The target was a regulatory LuxR family protein from Tissierellia.

Target sequence: MNDNLDIYYLSGYDILKKMITNMKYEKNIRVKDFKFKEYGEDSVFLINSAYIDFLKEFIKRHNKRTYIYSHGFSYYSYMKTETLGANYFYIIDDYEVVKEFLTKLVKLEEIDINRDKNFLSFEDMELIKYYTMSDGFSDVAEKFFYSQKGLSSKFSRIYKKLGIRGFNQLYMASIKRGLFSRDDFLQYLFYTSIS

Starting binder sequence: MSRRERRRRRFRELFLKIRAKSRKLLERFIEEYGSDSKEIKSEIRAARKAINSHNPVKLRNIYFALRELLDDEEEDPEFDEFESLLN

A model of the two together, with the target as the first chain:
């Protein structure tokens, strides 16, 4: 933990840029335009996923304190970010979700997708994979050692994270966010895609 | 000329214009940061590759990055049109 937090951001033209530049921060929090130089040891970098290929070496060098974000979940951005060892998250165009993320970023330290209720975790993605490949809900529950009710709760939270209401929308939401192709072998393509 | 053909021609015109603008932005970026700086050599290479890639998404992204890094806040209606045609 440190007493000051510098946040260097390189955003796109999106709601995050408007919010991060207009939010009021505590005195020990300083929000600055991204630059390649003159940053302290206690700084974090907030970078739009559009810039991953451009900033690949910078992200790799500063991976533990670099946060890469996308609009909606992007499997490509997630895998690239993970390969570089940096932190990935996504936002949707919902003011309260973006505000909640920024509040966590300025207070803390760590955004753990696997433990944050607003992001798809690795387990969430595995659950989606097995559900789309299985003979039914019961097979998934047995595979993951959940009760039927417990698994239903997990999928309700997954649907909320994706902004959908149920399984009928899961396929299209997954395609829209790059999790699956429109082809019939969605789960296979999701896990083998380099897109 | 059909409507589809006019749209394809316009998109290609915009692509070439944005690529030319991106090349000028890269020249400004190199001038400001120095081409022999160890910390940005990879970024200069990545930017040149993206500009020369013939990939409109990569071009859109590098154009954004260079403008942001150079604090270029001028409106660019041609870029806005280019981006709208990507979607």
């Amino acid at each position: 933990m440190n007493d000051n937090l510098d946040i260097y951001y390189l955003s796109g033209y999106d709601i995050l840029k408007k919010m991060i530049t207009n939010m009021k921060y505590e005195k020990n929090i300083r929000v600055k335009d991204f630059k390649f130089k003159e940053y302290g040891e206690d700084s974090v970098f907030l970078i739009n996923s559009a810039y991953i290929d451009f900033l690949k070496e910078f992200i790799k060098r500063h991976n533990k304190r670099t946060y890469i974000y996308s609009h909606g979940f992007s499997y490509y951005s997630y895998m690239k970010t993970e390969t570089l060892g940096a932190n990935y998250f996504y936002i949707i165009d919902d003011y309260e979700v973006v505000k909640e993320f920024l509040t966590k970023l300025v207070k803390l330290e760590e955004i753990d997708i696997n433990r944050d209720k607003n992001f798809l975790s690795f387990e969430d993605m595995e659950l989606i994979k097995y559900y789309t490949m299985s003979d039914g809900f019961s097979d998934v529950a047995e595979k993951f050692f959940y009760s039927q009710k417990g698994l239903s709760s997990k999928f309700s939270r997954i649907y909320k994270k994706l902004g959908i209401r149920g399984f009928n929308q899961l396929y299209m939401a997954s395609i829209k966010r790059g999790l699956f192709s429109r082809d019939d072998f969605l789960q296979y393509l999701f896990y083998t895609s380099i897109s | 000329m059909s409507r589809r053909e006019r749209r394809r021609r316009r998109f290609r015109e915009l692509f070439l214009k944005i690529r030319a603008k991106s090349r000028k932005l890269l020249e400004r970026f190199i001038e400001e940061y120095g081409s022999d700086s160890k910390e940005i050599k990879s970024e200069i290479r990545a930017a040149r590759k993206a500009i020369n890639s013939h990939n409109p998404v990569k071009l859109r992204n590098i154009y954004f990055a260079l403008r942001e890094l150079l604090d270029d806040e001028e409106e660019d209606p041609e870029f806005d049109e280019f981006e709208s045609l990507l979607n």

All structures were predicted, and each mutation's effect was inferred by comparing modelled interfaces, with nothing measured experimentally.

The first design, I62V/E68S, was a poorer predicted binder than the starting sequence. Both positions lay in the binder's third helix, where I62 had packed against target F54, and E68 had rested on target L10 while forming a salt bridge with target K17. The variant could not be placed reliably on the target. Shorter side chains may have fallen short of these partners, but the two effects could not be separated.

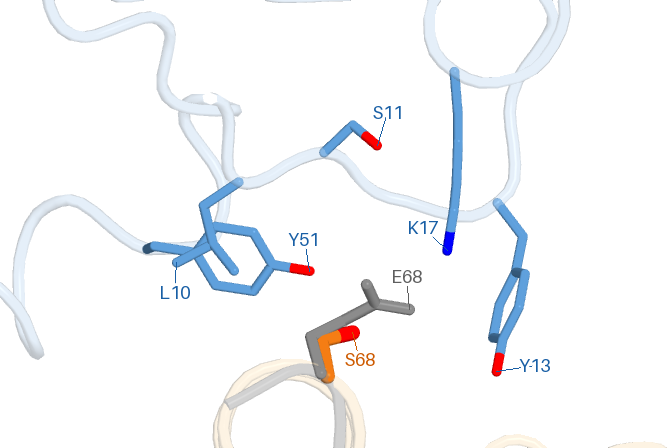
E68S overlaid on the earlier pose near target L10, S11, Y13, K17 and Y51, with the old side chain in gray, the new one in orange and target residues in blue. In every panel, a dashed line is a polar contact in that particular model; the text goes by what most predictions agree on, which may be fewer bonds.

With E39N/A65G, computed binding went down. Binder E39, in the second helix, had only grazed target R61, whereas A65, in the third, had packed against target Y51 and F54. No dependable pose emerged. Glycine removes a packing methyl group and tends to destabilize helices, and asparagine gives up a negative charge near an arginine, so either mutation could have contributed.

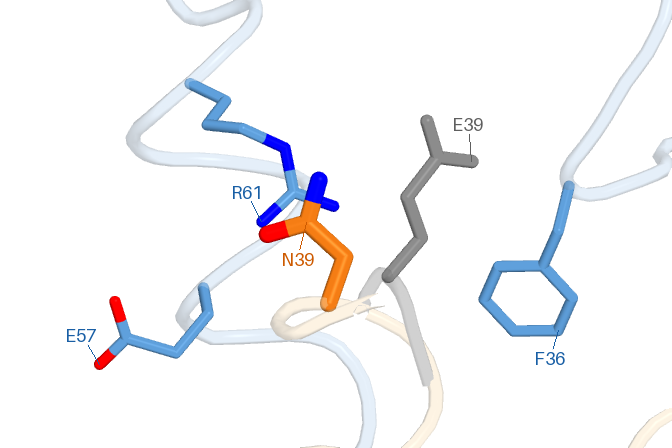
E39N overlaid on the earlier pose, with target F36, E57 and R61.

R8E left computed binding essentially unchanged. This position in the binder's first helix made no persistent contact with the target as either arginine or glutamate, which probably explained why a charge reversal mattered so little. The starting sequence remained the running best.

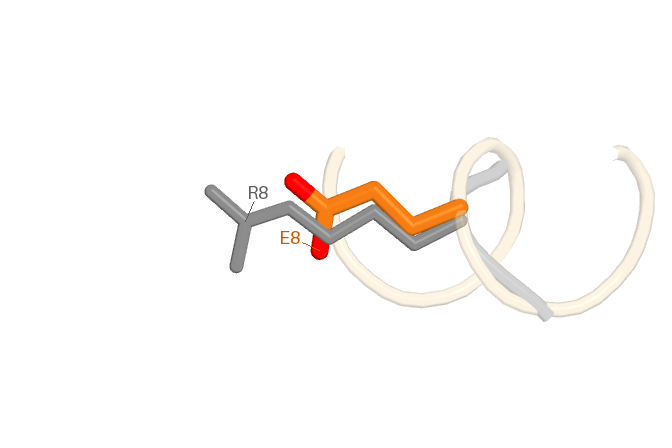
R8E with the old binder overlaid on the new pose and no target residue near enough to be drawn.

A46L made a poorer predicted binder. In the second helix, binder A46 had lain against the ring of target F54, and with leucine the binding mode became uncertain. Although leucine is more hydrophobic, the close approach of helix and ring may have left room for little more than a methyl group.

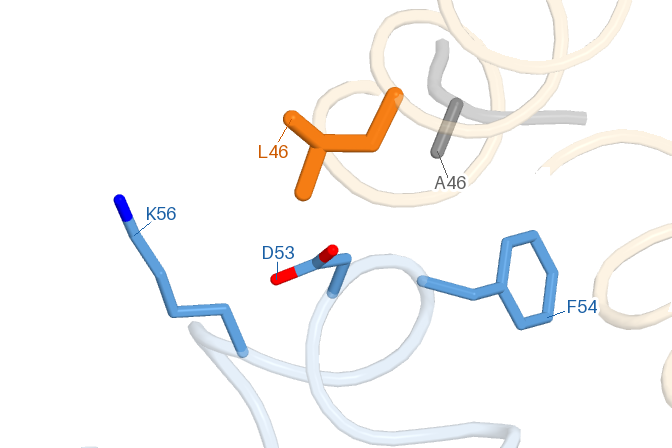
A46L beside target D53, F54 and K56.

Computed binding also fell for A46I/E68M, which gave no well-defined complex. Isoleucine put a bulky, branched group where alanine had met target F54, consistent with the crowding suggested for leucine. Methionine could in principle have kept binder position 68 against target L10, but could not form the salt bridge to target K17. Neither mutation was tested alone.

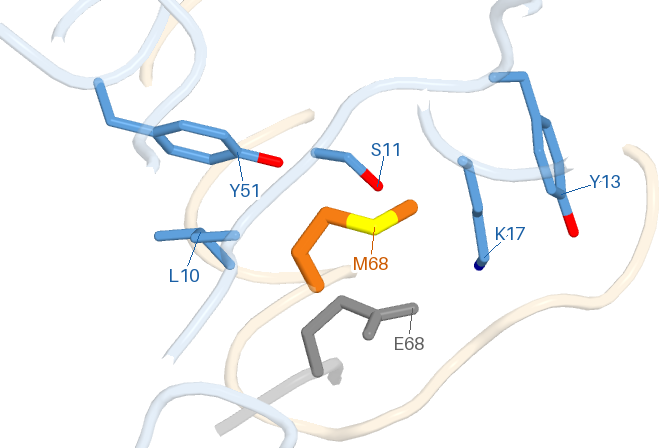
E68M among target L10, S11, Y13, K17 and Y51.

E43D lowered computed binding. Despite its charge, binder E43 in the second helix had served as a packing residue against target F36 and F54. Aspartate retains the charge but is one methylene shorter, so it probably offered these rings less nonpolar surface. Its own contacts could not be assigned because the pose was unreliable.

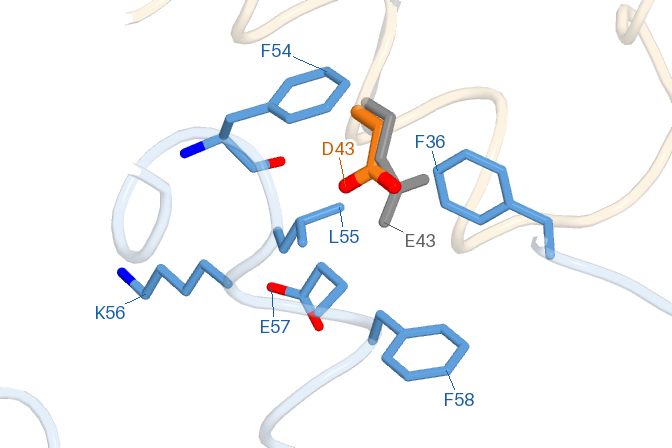
E43D overlaid on the earlier pose, with target F36, F54, L55, K56, E57 and F58.

The E43L/F64Y design was a poorer predicted binder than the running best. Leucine replaced the glutamate that had touched target F36 and F54, while tyrosine added a hydroxyl to a third-helix ring that had packed on target Y13 and Y51. The prediction did not settle on an arrangement, and this pair alone could not show which change was unfavorable.

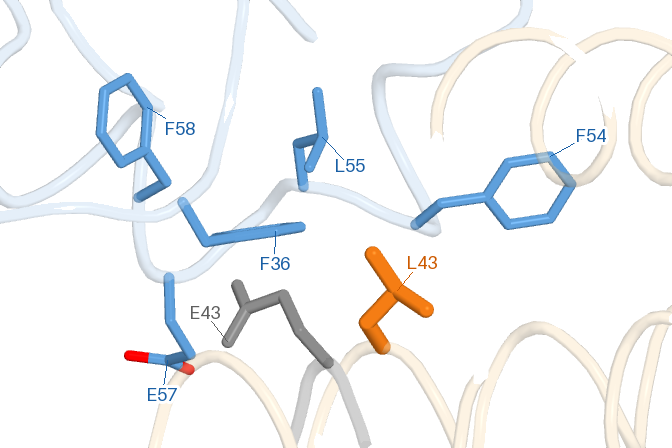
E43L next to target F36, F54, L55, E57 and F58.

Computed binding went down with E43I, and the binder's placement was again doubtful. An aliphatic residue might have been expected to suit target F36 and F54 better than glutamate did. Isoleucine branches close to the backbone, however, and its shape may have fitted these rings poorly.

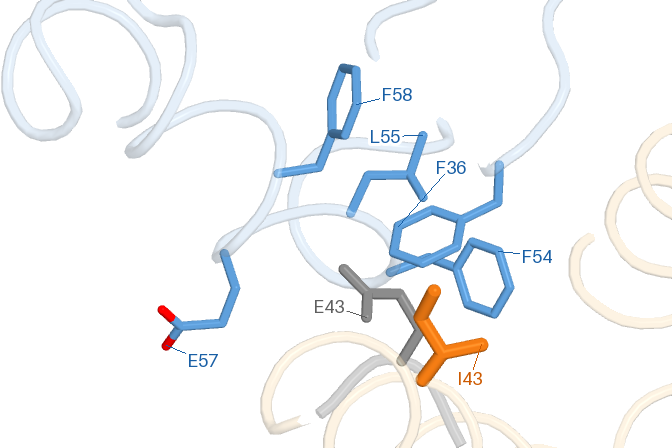
E43I next to target F36, F54, L55, E57 and F58.

F29H gave a poorer predicted binder. From the first helix, binder F29 had joined Y33, I40, E43 and L69 in packing around target F36. The histidine variant lacked a trustworthy pose, possibly because a smaller, more polar ring was ill suited to this largely hydrophobic cluster.

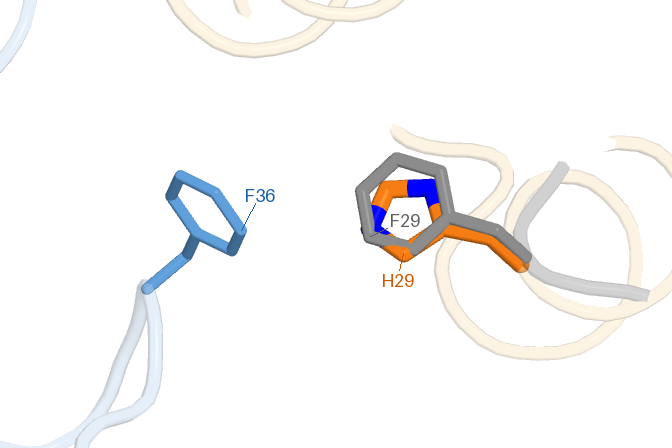
F29H overlaid on the earlier pose beside target F36.

On its own, E43L reduced computed binding and left the docking unresolved. Leucine therefore did not need F64Y to be unfavorable. Together with the isoleucine result, this suggested that hydrophobicity alone was insufficient for binder position 43 to pack well on target F36 and F54.

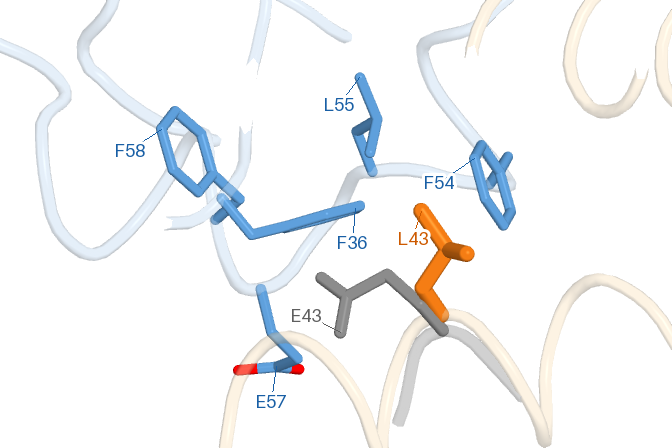
E43L overlaid on the earlier pose, with target F36, F54, L55, E57 and F58.

For R8E/E83R, computed binding went up, and this design became the running best. Neither position 8 nor position 83, in the binder's fourth helix, touched the target consistently before or after mutation. Elsewhere, binder E68 gained hydrogen bonds to the backbone of target S11 and G12. Since R8E alone had been neutral, the gain pointed to E83R, either by itself or in combination with R8E. Direct contacts at the mutated sites did not explain it.

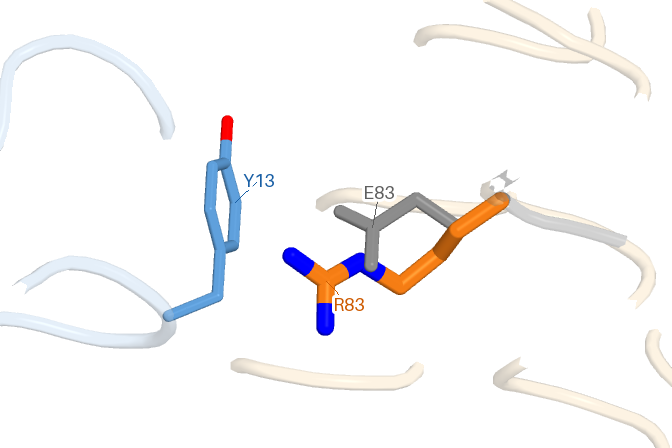
E83R near target Y13, with the old binder overlaid on the new pose.

Added to this new background, N61R sent computed binding down sharply. Binder N61, in the third helix, had packed against target A50 and hydrogen-bonded to its backbone. With arginine, no credible pose was found. A compact amide suits such a short-range interaction, and the much longer, charged side chain may have been hard to accommodate.

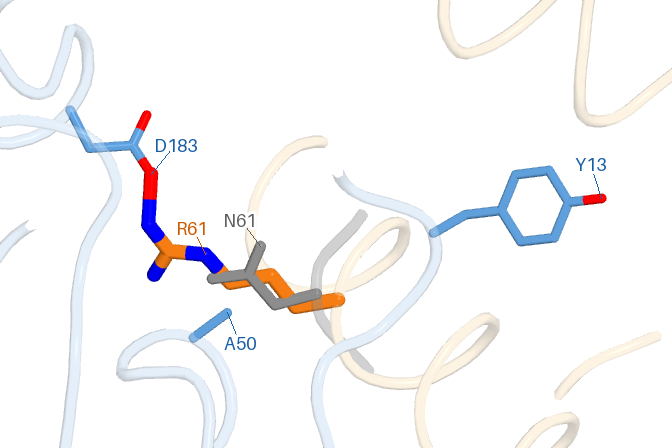
N61R with target Y13, A50 and D183.

E43D, now combined with R8E/E83R, was a far poorer predicted binder than the running best. Glutamate had still been packing on target F36 and F54, and shortening it once more left the complex ill defined. The agreement between the two backgrounds supported the idea that this binder position needed enough reach to cover the rings.

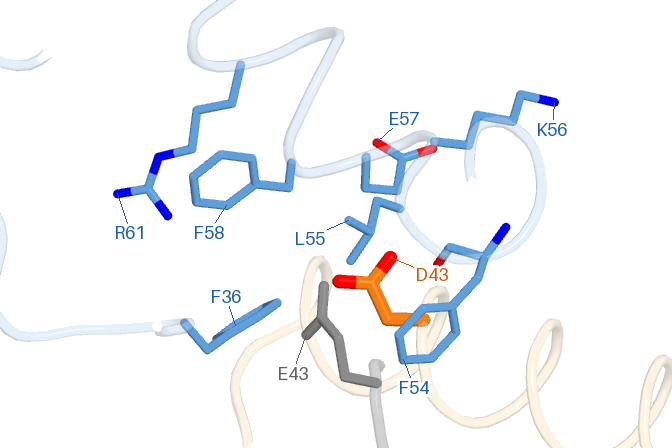
E43D with target F36, F54, L55, K56, E57, F58 and R61.

Y33K/R83V caused a large drop in computed binding, with no convincing placement of the binder. Lysine replaced a first-helix aromatic residue that had packed on target F36, while valine removed the recently introduced arginine, which had no stable target contact. Weaker packing around target F36 was a plausible cause, but loss of the arginine could also have mattered.

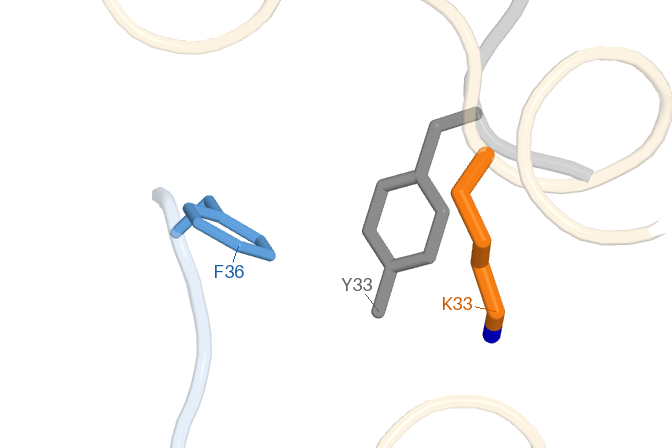
Y33K overlaid on the earlier pose beside target F36.

E68H yielded a better predicted binder and was carried forward with R8E/E83R. Glutamate had packed on target L10 and hydrogen-bonded to the backbone of target S11 and G12. Histidine kept the L10 contact, added packing on target D33 and hydrogen-bonded instead to the backbone of target F34, while its own backbone bonded to target K35. Binder D71, in the following loop, also gained a salt bridge with target K35. The imidazole ring appeared to combine a flat packing surface with suitable hydrogen-bonding geometry, and it removed a negative charge from the vicinity of target D33.

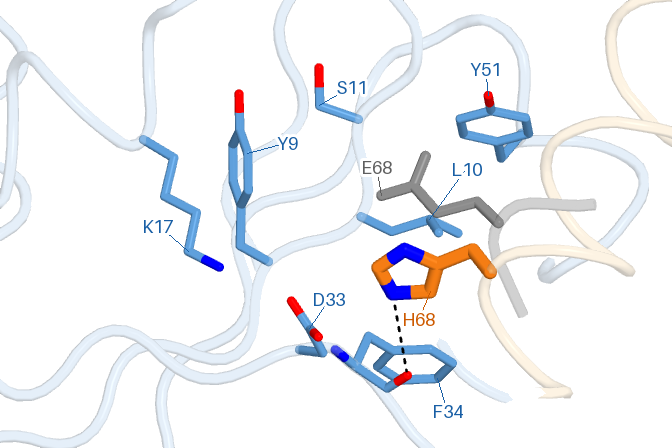
E68H among target Y9, L10, S11, K17, D33, F34 and Y51.

With E43F, computed binding rose greatly, making this design the running best. Phenylalanine contacted the same target residues as glutamate, F36 and F54, but presumably matched them better with its broad aromatic face. The surrounding contacts shifted as well: binder K38 gained packing and a salt bridge with target E57, and binder E39 came to rest on target F36, while binder A47, A65 and L69 lost contact with target F54. The contrast with leucine and isoleucine suggested that ring shape mattered, although those residues had been tested before R8E, E68H and E83R were in place.

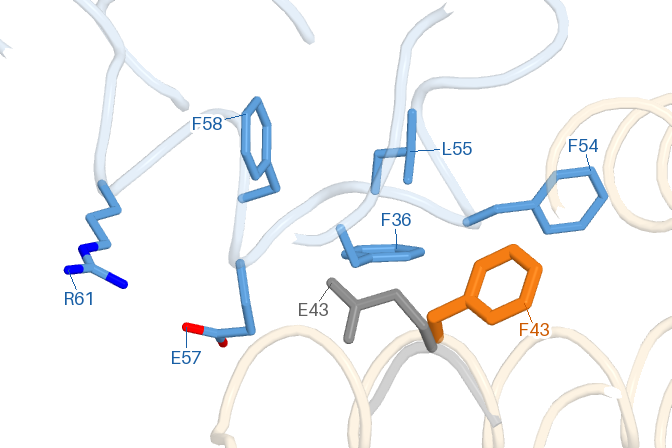
E43F with target F36, F54, L55, E57, F58 and R61.

The best design overall carried R8E/E43F/E68H/E83R. It had a confidently modelled interface and was a far better predicted binder than the starting sequence.

Final binder sequence: MSRRERRERRFRELFLKIRAKSRKLLERFIEEYGSDSKEIKSFIRAARKAINSHNPVKLRNIYFALRHLLDDEEEDPEFDEFRSLLN

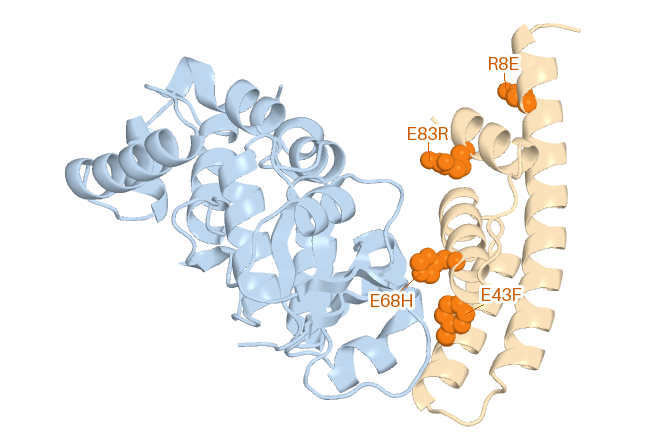
The whole final complex, with the target in pale blue, the binder in pale orange and side chains that differ from the start as orange spheres.

For this target, the predictions favored close packing around F36 and F54. An aromatic residue at binder position 43 engaged both, with binder F29, Y33, I40 and L69 surrounding the first, and a small A46 and a hydrophobic I62 lying against the second. Binder N61, F64 and A65 covered the area of target Y51 and Y13, and binder R83 also reached target Y13 in the final model. Histidine was preferred at binder position 68, where it packed on target L10 and D33 and hydrogen-bonded to the backbone of target Y9 and F34. Complementary charges completed the modelled interface, pairing binder K38, E39 and D71 with target E57, R61 and K35, respectively.

The predictions disfavored aspartate or branched aliphatic residues at binder position 43, added bulk at 46, histidine at 29 and arginine at 61. Mutations at 33, 39, 62, 64 and 65 lowered computed binding only as members of pairs, so the case for retaining those residues was less certain.